# Reshaping a nanobody against a STAS/SEC14 domain protein

The nanobody covered a mixed surface on its target, a STAS/SEC14 domain-containing protein from Paracoccaceae. The patch comprised a helix bearing acidic and hydrophobic side chains, strands bearing valines and basic residues, and the adjoining loops. All structures and binding outcomes here came from evaluating computer-built interfaces, and none was measured.

Target sequence: MPHRYRIQPERELATFLFNGKLTVAEGAELFLDYVRAADFNPQHVMLCDARGVTEIEASFLSIFTKVARLAPELSRFRHPVVSVVLVSNQTVFGYVRMLEQILDMTTVIKMRPVWTEEEALALAGRTELSFASLFAT

Starting nanobody: QVQLVESGGGLVQAEGSLRLSCLVSGDDIDDAALGWYRQAPGKQREFVARIYVYRPPAYADSVRGRFTISKDNSKKTLYLQMGSLQPEDTAVYYCRLARRGVYWGQGTQVTVSS

Predicted complex (target, then binder):
Amino acid sequence: MPHRYRIQPERELATFLFNGKLTVAEGAELFLDYVRAADFNPQHVMLCDARGVTEIEASFLSIFTKVARLAPELSRFRHPVVSVVLVSNQTVFGYVRMLEQILDMTTVIKMRPVWTEEEALALAGRTELSFASLFAT
Amino acid sequence: QVQLVESGGGLVQAEGSLRLSCLVSGDDIDDAALGWYRQAPGKQREFVARIYVYRPPAYADSVRGRFTISKDNSKKTLYLQMGSLQPEDTAVYYCRLARRGVYWGQGTQVTVSS
């Protein structure tokens, strides 16, 4: 699958990997699967590697509408939590900024787009030197 | 333009104490990931301690129980209280801020004599 997540309870962490073309529907489906997982914990930091995303099919309206429809699931997050998104191009950065703004208005999720593994690990509260061990399968 | 300036380093005898400060200008520190790192001669820079609003404070195993990280948001200052210092703690200590980019201070020398 081009888009996947892994819950790492021993690290209090959820990692997400996105590759290729990403639609709002696919992102929402992955998030729903994550929230409904048996080992889901809303206090886990979310660390997303989106450097492999080559195309996003989305608009402000489609993102806003989907976030609004996910309000019951988003309400499961009751304490501030960070979602760090490592990006490699300005288009993806822009869409993540848009989602950040929408989530800031309606949830306690603090989404942060970043450009480097060092910044991503820092904002995820990690002490590892790279993504390698956190994203190994 | 974010700048970090460390101070409080110096020469201290083993079992002594020092308090390092890191003054941040050009950004807020409330929700920043703030940390201390150190580099001894001929070694790689290593993590010492971190304070971050979204995670509990974290410490390297080698300093746990001896060092305490703290901050004062109104003074935009990060601190490292170092107790029970040993010669192995001799290093240049750097503060780091991550919020809207990653920024490092220039470092302050800590030398622990036996």

Residues are numbered sequentially along each chain, without an antibody numbering scheme. At the start, the nanobody's Arg50 and Tyr52, in CDR2, hydrogen-bonded to the target backbone where the helix ended, while Tyr54 rested against the target's Pro80, Val82 and Lys110. In CDR3, Gly101 and Val102 met the acidic part of the helix, and framework Phe47 lay against the target's Thr127. This nanobody was the first working design, meaning the best so far, on which new replacements were made.

## 1. Positions 50, 55 and 96

Changing arginine 50 to serine, arginine 55 to tyrosine and arginine 96 to tyrosine was predicted to impair binding greatly. Arg50 had hydrogen-bonded to the backbone of the target's Gly125, and Arg55 had formed a salt bridge with its Glu12. Losing these may have mattered, but the design had no reliable pose to inspect and was dropped.

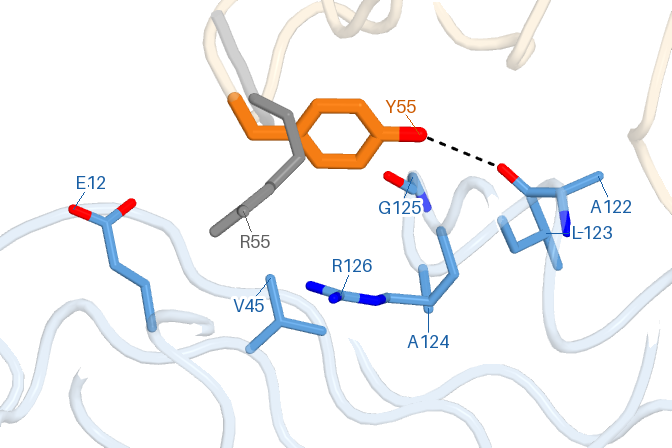
Arginine 55 to tyrosine, with the old side chain in gray, the new one in orange, and target residues including Glu12 and Arg126 in blue. These views use one predicted model apiece and draw its polar contacts as dashes; only those that persist from model to model count as bonds in the text.

## 2. Position 96

On its own, arginine 96 to lysine sharply impaired predicted binding. This CDR3 arginine had only grazed the target's Glu118 and Ala122, and the lysine version could not be placed with confidence. Such light contacts did not explain the loss. The starting nanobody remained the working design.

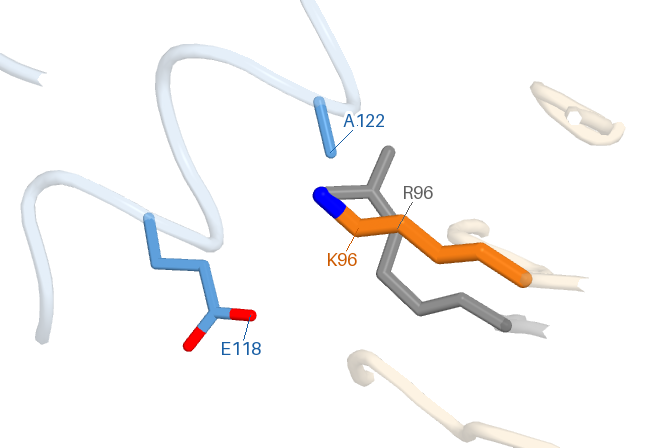
Arginine 96 to lysine beside the target's Glu118 and Ala122.

## 3. Positions 31, 53 and 54

Aspartate 31 to glutamate, valine 53 to proline and tyrosine 54 to phenylalanine were together predicted to impair binding severely. Of the old residues, only Tyr54 had been well engaged: Asp31, in CDR1, had brushed the target's Arg112, and Val53 had lacked a steady partner. No dependable pose emerged to reveal the cause, and the set was discarded.

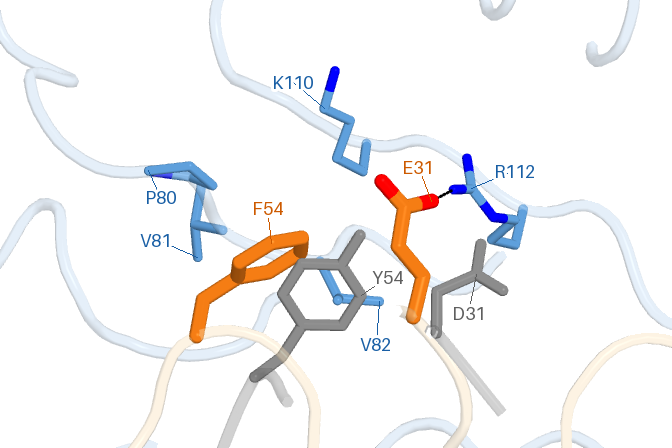
Tyrosine 54 to phenylalanine and aspartate 31 to glutamate, with the target's Pro80, Val82, Lys110 and Arg112.

## 4. Positions 54 and 100

Pairing tyrosine 54 to phenylalanine with arginine 100 to asparagine also greatly impaired predicted binding. The nanobody's Arg100 had sat near the target's Arg97, so a neutral residue might have eased repulsion. No such benefit was apparent, the pose was uncertain, and neither replacement was kept.

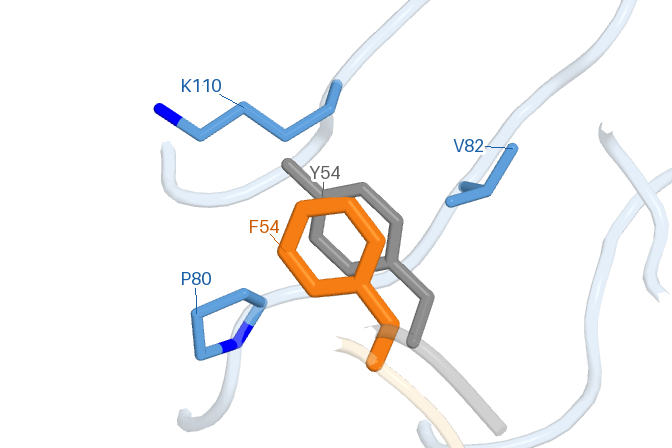
Tyrosine 54 to phenylalanine near the target's Pro80, Val82 and Lys110.

## 5. Positions 53 and 100

A large impairment of binding was predicted for valine 53 to proline with arginine 100 to asparagine. Neither old residue had made a steady favorable contact, so the contacts left this result unexplained. The design lacked a trustworthy pose and was set aside.

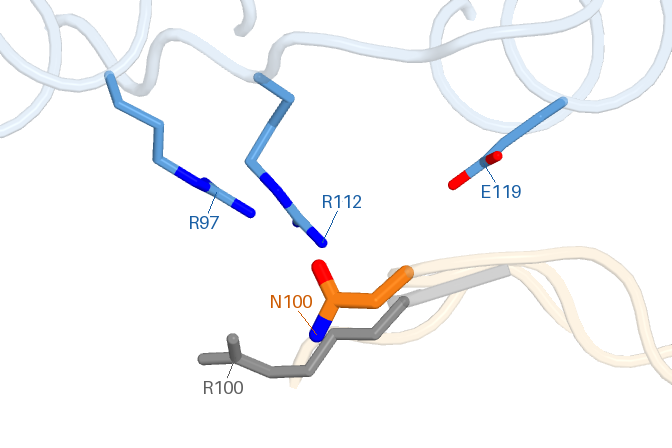
Arginine 100 to asparagine, laid onto the earlier design's pose, with the target's Arg97, Arg112 and Glu119.

## 6. Positions 31, 52 and 54

Aspartate 31 to glutamate, tyrosine 52 to alanine and tyrosine 54 to phenylalanine were together predicted to improve binding greatly. Glu31, one carbon longer than aspartate, formed a salt bridge with the target's Arg112 and hydrogen-bonded to it through its own backbone. Phe54 still lay against the target's Pro80 and Lys110, and met Val81 in place of Val82.

Ala52 gave up the tyrosine's packing and its hydrogen bond to the target's Leu123 backbone, but contacts appeared elsewhere. The nanobody's Ala33 settled against Leu123, its Arg96 met Ala122, and its Arg55 bonded to the backbone of Gln43. Removing a bulky ring may have let the surfaces fit more closely, although no design isolated that replacement. All three entered the working design.

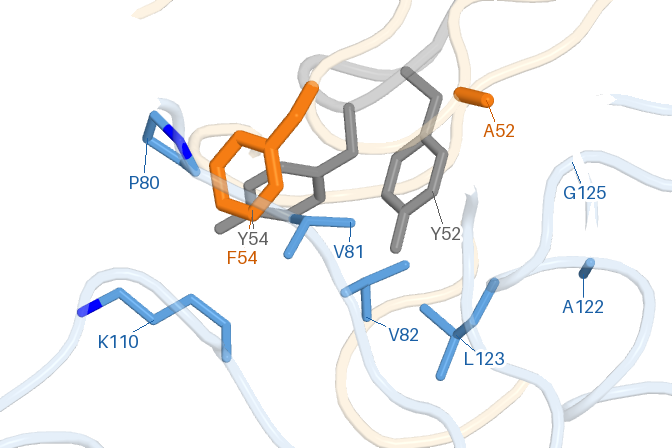
Tyrosine 54 to phenylalanine and tyrosine 52 to alanine, with the target's Pro80, Val81, Lys110, Leu123 and Gly125.

## 7. Position 50

Changing arginine 50 to lysine was predicted to improve binding. Lysine preserved the positive charge and the hydrogen bond to the target's Gly125 backbone, though it no longer packed against that residue in this model. Its slimmer tip may have suited the loop, but no new contact accounted for the gain. Lys50 was carried forward.

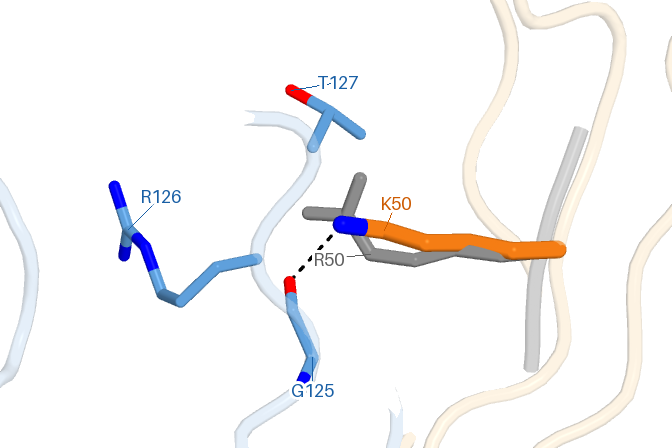
Arginine 50 to lysine beside the target's Gly125, Arg126 and Thr127.

## 8. Positions 31, 50 and 98

With glutamate 31 to glutamine, lysine 50 to glutamine and alanine 98 to tyrosine, predicted binding was heavily impaired. Two interface charges disappeared, and a large ring replaced a methyl group that had nestled against the target's Leu123. Crowding was plausible, but could not be checked without a reliable pose. The working design stayed unchanged.

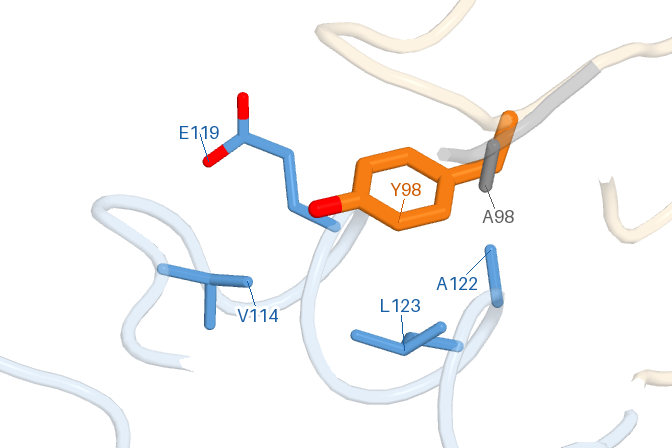
Alanine 98 to tyrosine among the target's Val114, Glu119, Ala122 and Leu123.

## 9. Positions 53 and 96

Valine 53 to proline, combined with arginine 96 to lysine, was predicted to improve binding. Pro53 pressed against the target's Leu123, which valine had only skimmed. Lys96 traded the arginine's contact with the target's Ala122 for packing and a salt bridge with Glu118. The nanobody's Ala33 picked up Ala122, while its Ala98 loosened from Leu123.

Both replacements joined the working design. Each had appeared in unsuccessful designs earlier, which suggests that their value depended on each other or on the intervening changes.

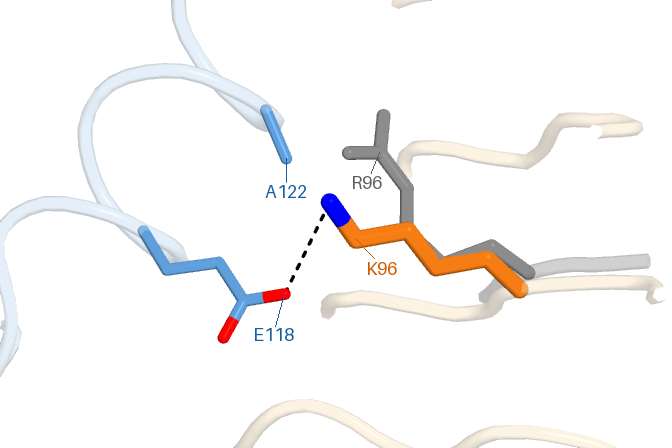
Arginine 96 to lysine with the target's Glu118 and Ala122.

## 10. Positions 101 and 102

Glycine 101 to arginine and valine 102 to tyrosine were predicted to impair binding markedly. The backbone of Gly101 had bonded to the target's Glu119, and Val102 had lain across Glu118 and Glu119. Although arginine complements acidic residues, the larger side chains may not have fitted here. The pose was unresolved and the pair was dropped.

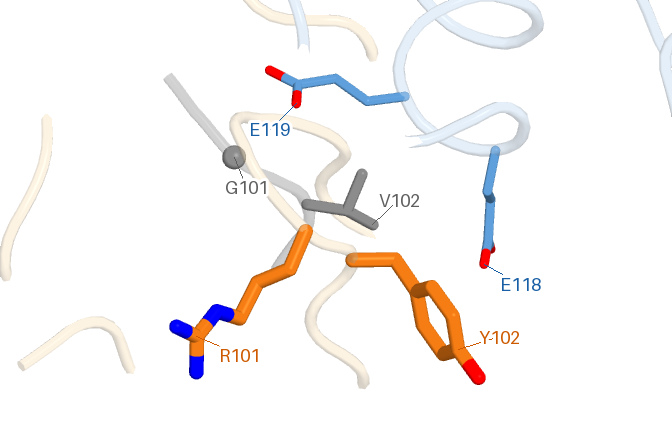
Valine 102 to tyrosine and glycine 101 to arginine near the target's Glu118 and Glu119.

## 11. Positions 31 and 101

Combining glutamate 31 to glycine with glycine 101 to lysine strongly impaired predicted binding. Gly31 lost both links to the target's Arg112, while Lys101 kept the backbone bond to Glu119 without adding a salt bridge. The nanobody's Ala33 and Lys96 also lost their packing against Ala122 and Glu118, respectively, and its Arg100 approached the target's Arg97. The missing Arg112 links probably contributed, and the design was not kept.

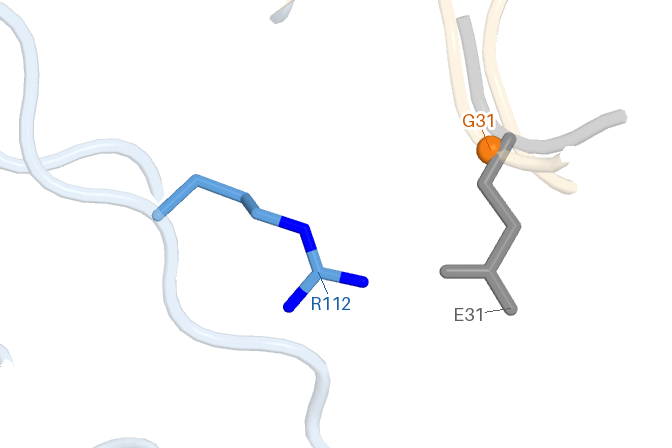
Glutamate 31 to glycine beside the target's Arg112.

## 12. Positions 50 and 96

For lysine 50 to aspartate with lysine 96 to arginine, the prediction was greatly impaired binding. Lys50 had bonded to the target's Gly125 backbone and by now also packed against Gly125 and Thr127. A short, negative aspartate cannot donate such a bond, and arginine may have disturbed the pairing with the target's Glu118. No firm pose was available to test either idea, and both lysines stayed.

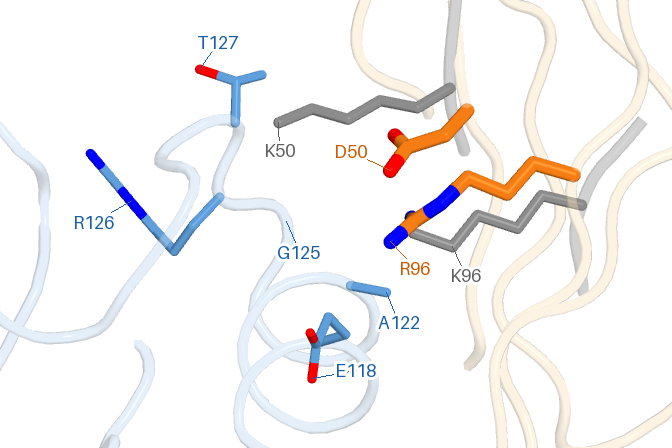
Lysine 50 to aspartate and lysine 96 to arginine, with the target's Glu118, Ala122, Gly125 and Thr127.

## 13. Positions 50 and 55

Changing lysine 50 to arginine and arginine 55 to glycine was predicted to impair binding severely. The first replacement undid an earlier gain, and the second removed the side chain that had reached the target's Gln43 backbone. Either could have contributed. The design could not be positioned reliably and was discarded.

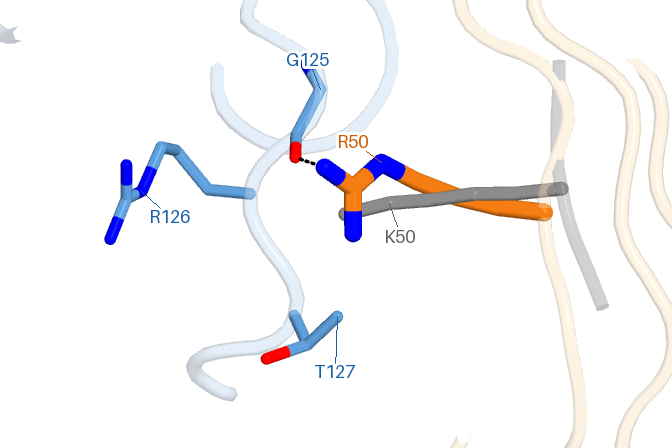
Lysine 50 to arginine near the target's Gly125, Arg126 and Thr127.

## 14. Positions 31, 55 and 99

Glutamate 31 to isoleucine, arginine 55 to glutamate and arginine 99 to asparagine greatly impaired predicted binding. Ile31 lay against the target's Lys110 and Arg112 without a salt bridge, and Glu55 lost the bond to its Gln43. The nanobody's Asn99 gained a hydrogen bond to Arg112, and its Pro53 and Phe54 reached Val82, but these additions apparently could not offset the losses. The working design was retained.

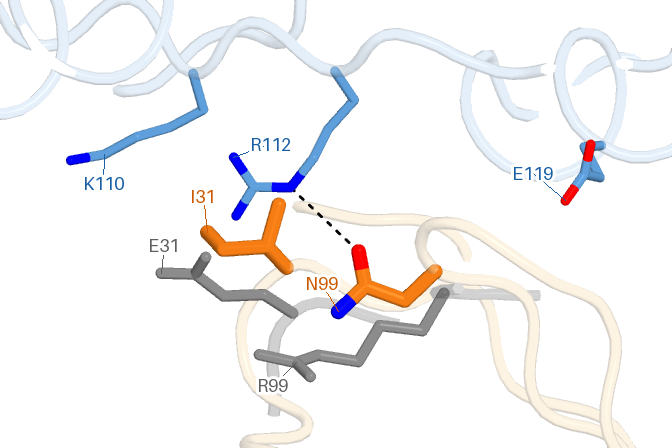
Glutamate 31 to isoleucine and arginine 99 to asparagine, with the target's Lys110, Arg112 and Glu119.

## 15. Positions 50, 55 and 98

Lysine 50 to valine, arginine 55 to leucine and alanine 98 to aspartate were predicted to impair binding by a wide margin. The nanobody adopted a different pose, with Val50 against the target's Phe60 and Gln101, Leu55 against its Thr91, Gly94 and Tyr95, and Asp98 near its like-charged Glu100 and Asp104. Removing two hydrogen-bond donors may have released the original site. None of these replacements was kept.

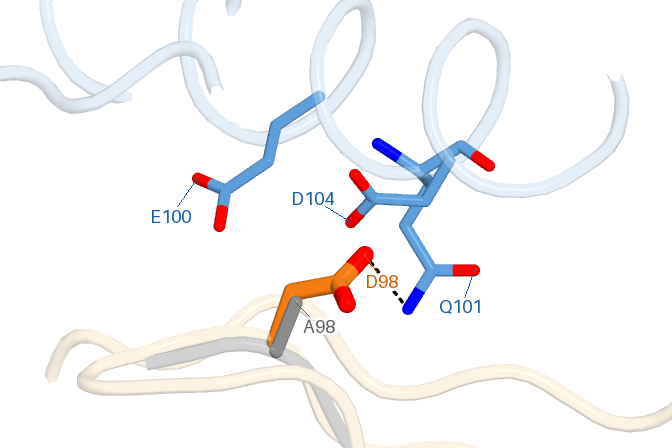
Alanine 98 to aspartate, with the old binder laid onto the new pose, near the target's Glu100, Gln101 and Asp104.

## What the predictions favored

Design 9 was the best overall, with a confidently modelled interface and greatly improved predicted binding over the start. It carried Glu31, Lys50, Ala52, Pro53, Phe54 and Lys96.

Final nanobody: QVQLVESGGGLVQAEGSLRLSCLVSGDDIDEAALGWYRQAPGKQREFVAKIAPFRPPAYADSVRGRFTISKDNSKKTLYLQMGSLQPEDTAVYYCKLARRGVYWGQGTQVTVSS

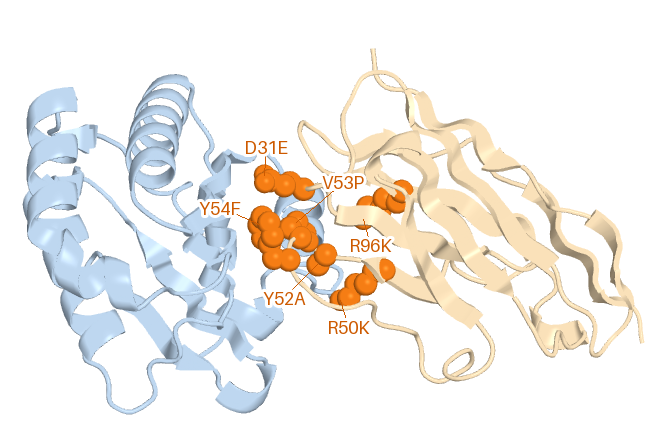
The final complex, with the target in pale blue, the nanobody in pale orange and the side chains that differ from the start as orange spheres.

The predictions favored two charge pairs: the nanobody's Glu31 with the target's Arg112, and its Lys96 with the target's Glu118. They also favored long hydrogen-bond donors, Lys50 and Arg55, reaching the target backbone at Gly125 and Gln43. Compact Ala33 and Pro53 covered the target's Leu123, with a small residue at nanobody position 52. The ring of Phe54 met the target's Pro80 and Lys110, that of Phe47 met its Thr127, and Gly101 and Val102 fitted against the helix glutamates.

Designs that removed or reversed the charges at nanobody positions 31, 50 or 55, or added bulk at 98, 101 or 102, were disfavored, although these changes were only tested in combinations. Lys96, Pro53 and Phe54 were favored only in certain company, so the predictions supported keeping the six replacements together.